The target is a transcriptional regulator from Alphaproteobacteria.

Target sequence: MADPLGFLIADISRLMRRRFDERARVLGVTRPQWRLMLALSRNEGANQGTLAELIDVEPITLCRMVDRLQESGLVERRADPADRRAWRIYLTDEARPLLDELRAVGADLFEIAMAGLNPAERDALSASLERVRDNLDQRTPSPQKAQANG

Starting minibinder: SRARIARALFLGLLRYAKSLARTKEGRREARERAGDALWLMNFYEPTPSEEDEFVDFLRELRRLEARD

Every structure and binding effect described here is computed, not measured.

Round 1 makes the binder substitutions Arg15→Glu + Tyr16→Thr + Arg31→Asn, for a large predicted loss. Originally, Arg15 in helix 1 hydrogen-bonds to the backbone of target Leu136, Tyr16 covers target Gly6, Phe7 and Ala10, and Arg31 in helix 2 pairs with target Asp56. The variant cannot be placed reliably on the target, so the cause is unclear. The starting sequence remains the working design.

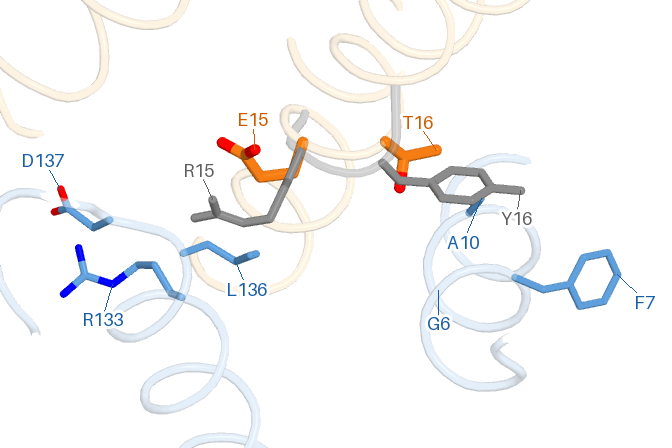
Arg15→Glu + Tyr16→Thr near target Phe7, Ala10 and Leu136, with old side chains gray, new ones orange and target residues blue. Here and below, any dashes link polar atoms that lie close in one sampled model; the discussion ignores those that don't recur across predictions.

Round 2, Gly12→Leu, is predicted to improve binding greatly. This helix 1 glycine only grazes target Ile9, whereas leucine nestles against target Ile9, Leu129, Val132 and Arg133. It probably fills a mostly hydrophobic gap, and may also steady the helix. Leu12 joins the working design.

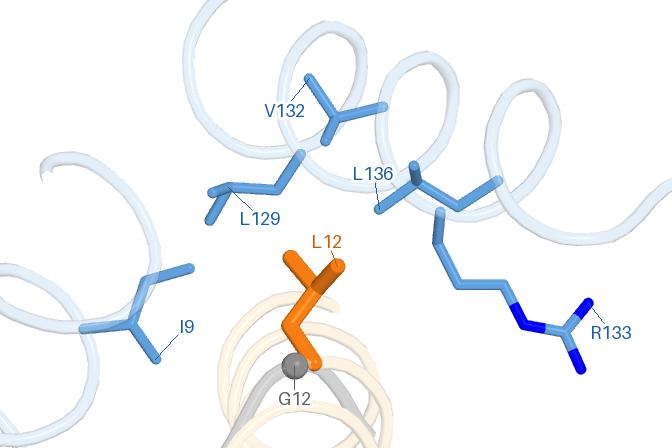
Gly12→Leu among target Ile9, Leu129, Val132 and Arg133.

Round 3, Leu12→Phe + Arg31→His + Asp56→Asn, is predicted to be damaging and is dropped. Phe12 trades target Leu129 and Arg133 for Gly6 and Leu136, while binder Tyr16 loses most of its packing, suggesting that the ring crowds it. His31 offers target Asp56 a hydrogen bond in place of a salt bridge, which could also contribute. The binder's own position 56 has no lasting contact either way.

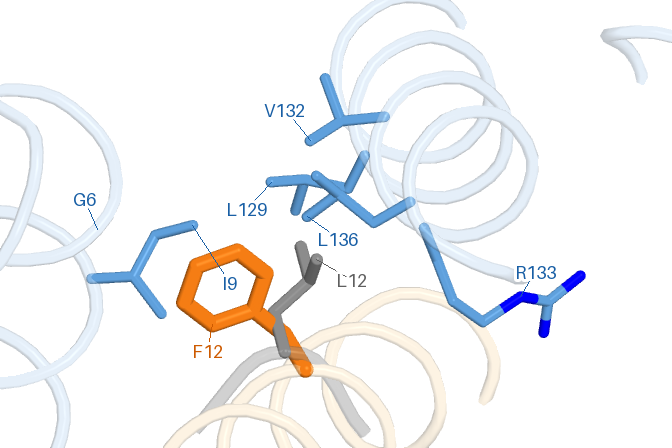
Leu12→Phe with target Gly6, Ile9, Val132 and Leu136.

Round 4, Leu38→Phe + Asn42→Asp + Glu51→Phe, is expected to hurt badly. In helix 2, Phe38 leaves target Ile55 for Arg35, Leu38, Ala39 and Leu54, and Asp42 forms salt bridges with target Arg42 and Arg103. In helix 3, Phe51 gives up the glutamate's bridge to target Arg42. The individual effects cannot be separated here, and none of the substitutions is kept.

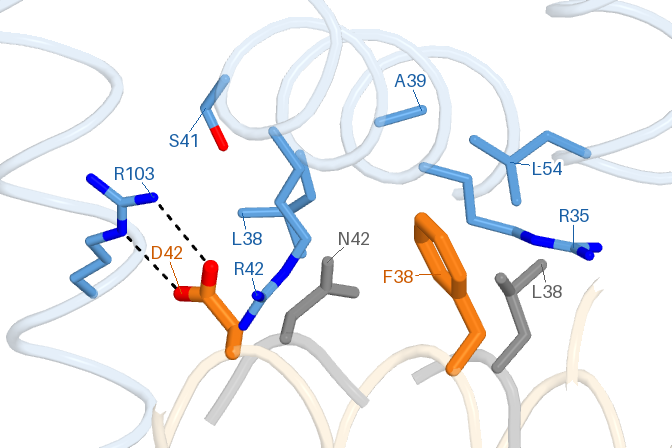
Leu38→Phe + Asn42→Asp beside target Arg35, Arg42, Leu54 and Arg103.

Round 5, Leu9→Trp, is predicted to impair binding severely. Leucine rests against target Ile9, and tryptophan keeps that contact while reaching target Ile12 and hydrogen-bonding to Ser13. However, binder Tyr16 and Asp36 both lose packing, so the bulky ring may disturb the fit elsewhere. Leucine stays.

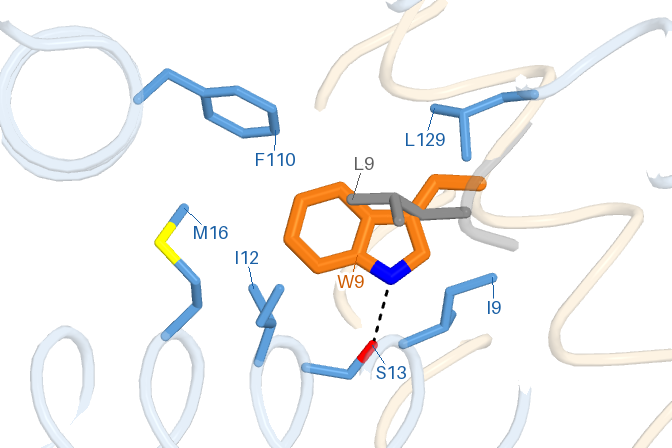
Leu9→Trp next to target Ile9, Ile12 and Ser13.

Round 6 tries Asn42→Asp alone, a predicted loss that is not adopted. Contact with target Leu38 persists, and the hydrogen bond to target Arg42 becomes a salt bridge. The contacts do not explain the result, although stripping water from a charged group may cost more than the pairing returns.

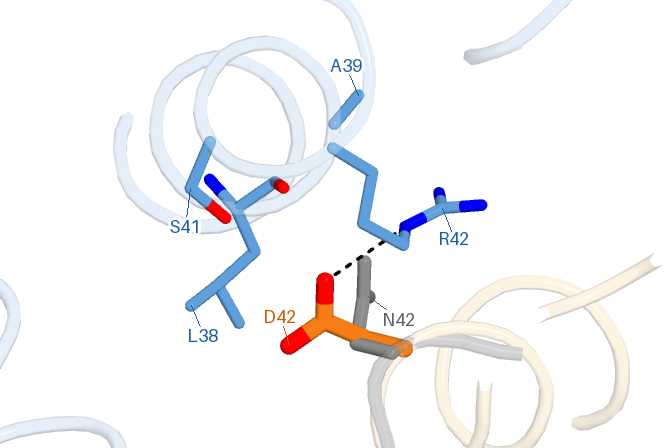
Asn42→Asp with target Leu38 and Arg42.

In round 7, Trp39→Glu is predicted to be highly damaging. The helix 2 tryptophan lies against target Met16, Arg17, Phe20 and Trp34. Of these, glutamate retains only Arg17, and it adds a salt bridge to target Arg31. That seems poor compensation for abandoning a largely hydrophobic pocket, and Trp39 stays.

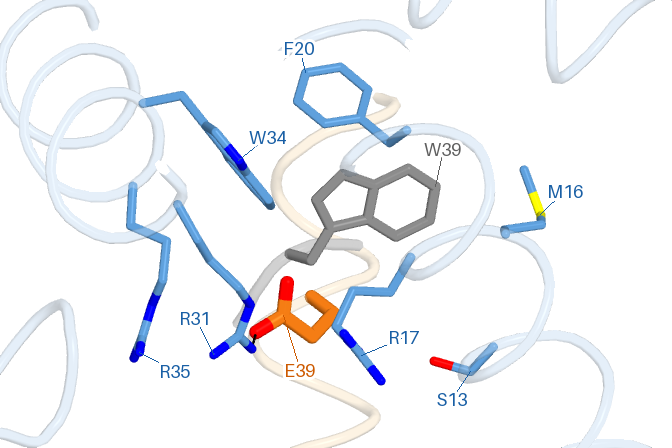
Trp39→Glu among target Met16, Arg17, Phe20, Arg31 and Trp34.

Round 8, Leu11→Glu, is predicted to be tolerated, with no clear change. Both side chains lie along target Arg133, and glutamate adds a salt bridge to it. Lost helix 1 contacts with target Asp3, Leu129 and Leu136 may offset that addition. The working design keeps Leu11.

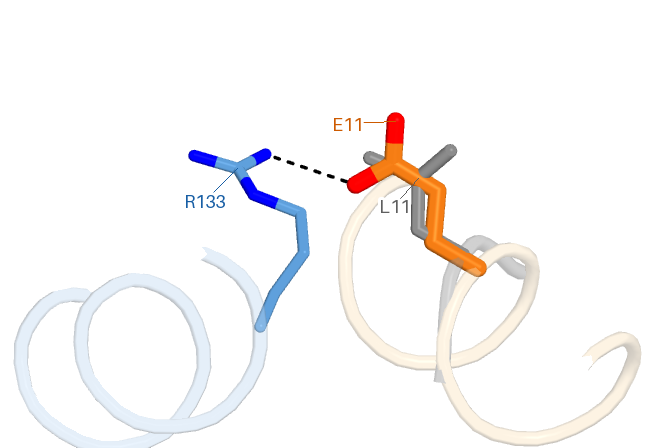
Leu11→Glu beside target Arg133.

Round 9, Arg4→Gln + Ile5→Gln + Ala8→Tyr, brings a large predicted loss and is discarded. In the working design, Arg4 pairs with target Glu130, Ile5 sits among target Phe110, Met114, Leu125 and Ser126, and Ala8 meets target Leu129. No dependable bound structure emerges for the variant. Lost charge, polarity in a greasy patch and excess bulk are all plausible causes.

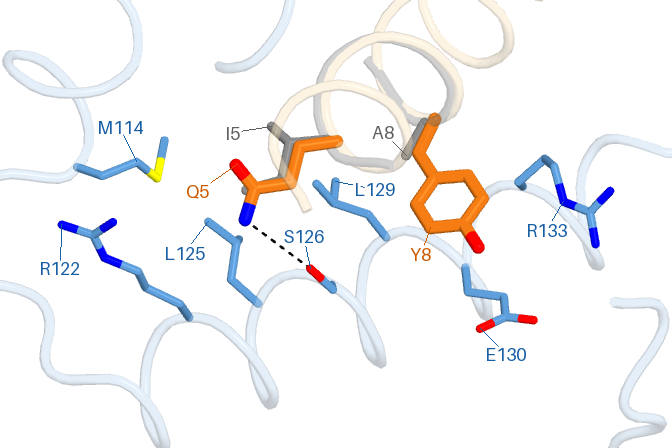
Ile5→Gln + Ala8→Tyr near target Met114, Leu125 and Leu129.

Round 10, Leu40→Pro, is expected to hurt greatly and is rejected. Leucine only brushes target Ser13 and Phe110, and proline only Ser13. Since proline lacks the backbone hydrogen that a helix needs, distortion of helix 2 is the likely problem. Contacts shift even in helix 1, where Leu9 loses target Ile9.

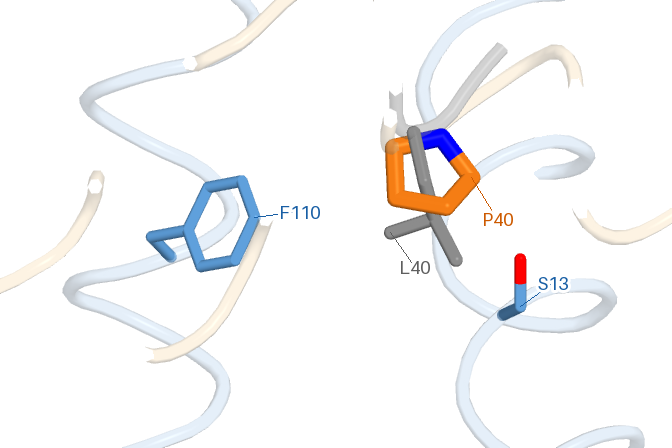
Leu40→Pro with target Ser13 and Phe110.

Round 11, Ser1→Asn + Arg2→Met + Trp39→Asp, is predicted to impair binding sharply. Position 1 stays peripheral, and Met2 preserves packing against target Ala107 and Phe110. Asp39 pairs with target Arg17 and Arg35 but loses Met16 and Phe20. Round 7 makes it the main suspect, though it is not tested alone. The working design is unchanged.

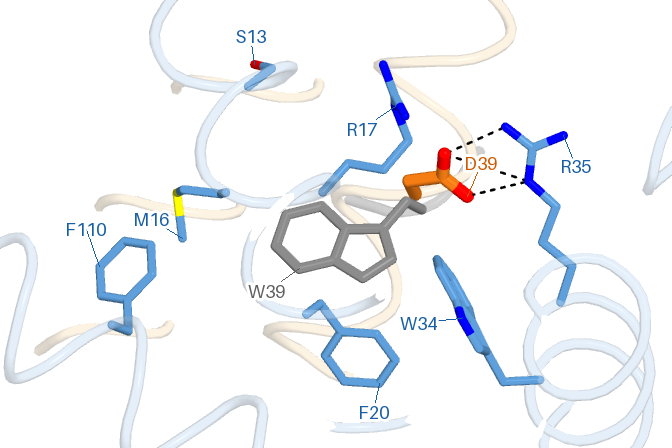
Trp39→Asp amid target Met16, Arg17, Phe20, Trp34 and Arg35.

In round 12, Arg15→Glu + Asp56→Leu + Arg59→Thr is predicted to be roughly neutral and is not carried forward. Glu15 exchanges the backbone hydrogen bond with target Leu136 for a salt bridge to target Arg133. Thr59 loses the bridge to target Glu53, and Leu56 stays clear of the interface. This hints that Glu15 is not the main problem in round 1, although that variant lacks Leu12.

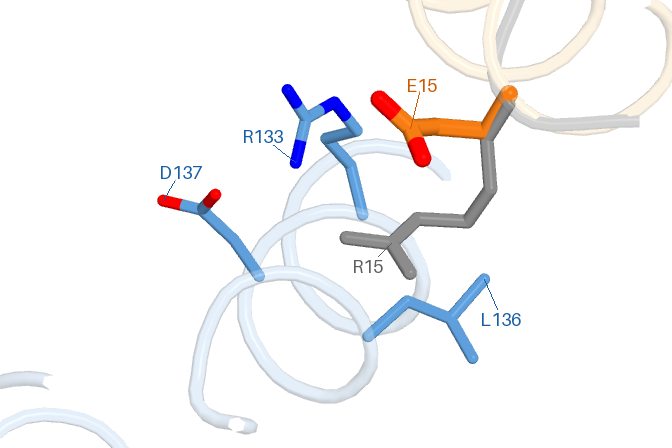
Arg15→Glu near target Arg133, Leu136 and Asp137.

Round 13, Glu51→Trp, gives a large predicted loss. Tryptophan lies against target Arg42, Asn43 and Leu54, but the salt bridge to Arg42 disappears, as does binder Asn42's hydrogen bond to that arginine. Together with round 4, this suggests that the site prefers a negative charge to an aromatic ring. Glu51 is retained.

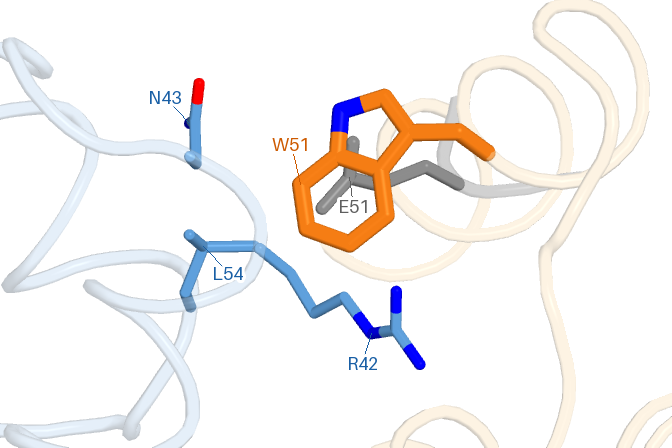
Glu51→Trp with target Arg42, Asn43 and Leu54.

Round 14, Trp39→Tyr, is expected to hurt, though less than glutamate at this position. Tyrosine still reaches target Met16, Arg17, Phe20 and Trp34, but neighboring binder Phe43 loses contact with Phe20. The smaller, more polar ring probably fills the pocket less well, and tryptophan remains.

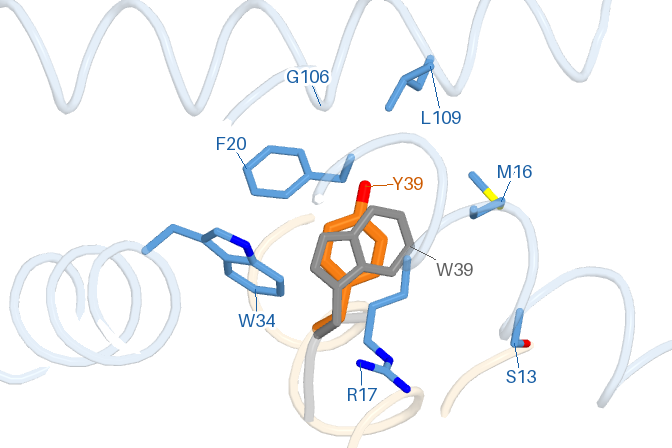
Trp39→Tyr among target Met16, Arg17, Phe20 and Trp34.

Round 15, Ser1→Gln + Tyr16→Ile + Arg59→Asn, is predicted to be damaging and is set aside. Gln1 gains a hydrogen bond to target Asp123, while Asn59 forfeits the bridge to target Glu53. Ile16 touches target Gly6 and Ile9 but misses Asp3, Phe7 and Ala10. Because losing Arg59 is tolerated in round 12, the missing ring is the likelier cause.

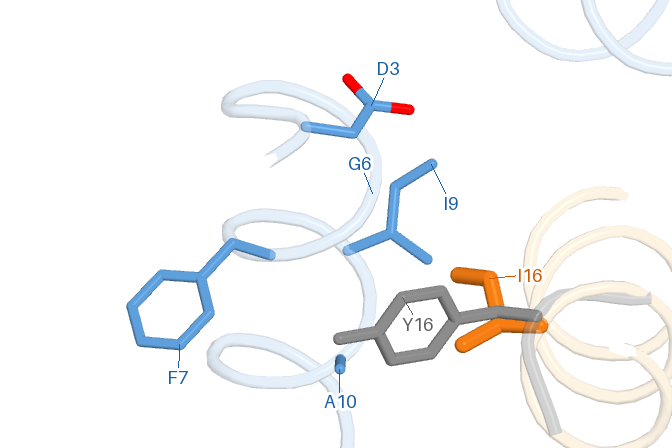
Tyr16→Ile beside target Asp3, Gly6, Phe7, Ile9 and Ala10.

Round 16, Arg2→Tyr + Ile5→Leu + Val55→Ile, is predicted to be advantageous. Tyr2 puts a ring against target Ala107 and Phe110, a nonpolar surface that may suit it better than arginine. Leu5 keeps target Phe110, Met114 and Leu125 while releasing Ser126. In helix 3, Ile55 settles against target Glu53 and Leu54, which valine hardly reaches. No single substitution can be credited, and all three enter the working design.

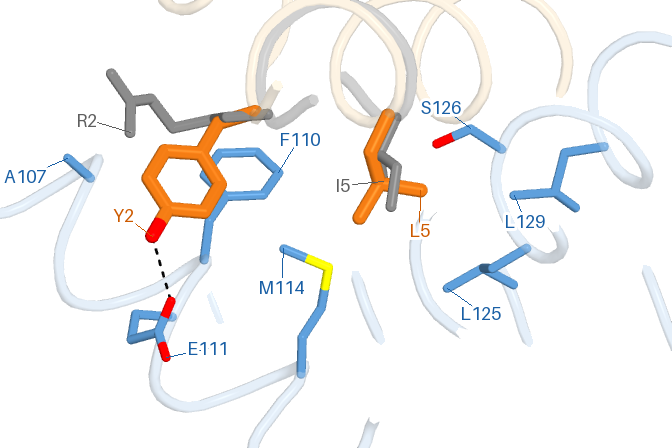
Arg2→Tyr + Ile5→Leu with target Ala107, Phe110, Met114 and Leu125.

The best design overall carries Arg2→Tyr + Ile5→Leu + Gly12→Leu + Val55→Ile, a large predicted gain over the start.

Final sequence: SYARLARALFLLLLRYAKSLARTKEGRREARERAGDALWLMNFYEPTPSEEDEFIDFLRELRRLEARD

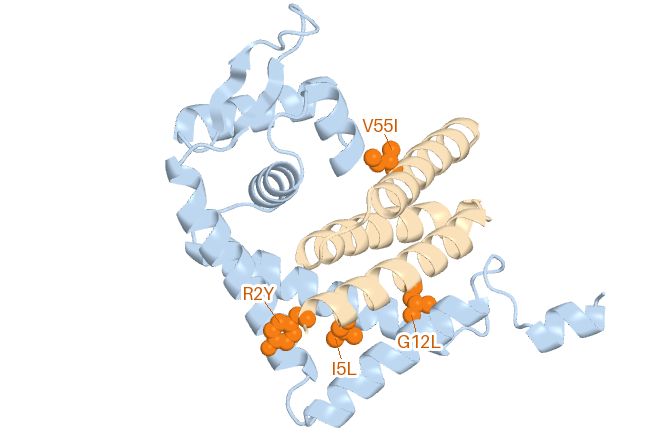
The whole final complex, with the target pale blue, the binder pale orange and side chains that differ from the start as orange spheres.

For this target, the predictions favor well-fitted hydrophobic side chains along binder helix 1. The clearest case is leucine at position 12, facing target Ile9 and Leu129. They also favor leucine over tryptophan at 9 and, on the evidence of combined substitutions, an aliphatic residue at 5 and tyrosine at 16. Tyr2 and Ile55 belong to a favorable combination, though their separate contributions are unknown.

On helices 2 and 3, the predictions favor tryptophan at 39 for the pocket lined by target Met16, Phe20 and Trp34, with neutral Asn42 and acidic Glu51 engaging target Arg42. Binder positions 11, 15 and 59 appear more forgiving. The modelled results argue against acids at 39, aromatics at 51 and proline at 40, and against assuming that a new salt bridge or a bigger side chain will help when it costs existing packing.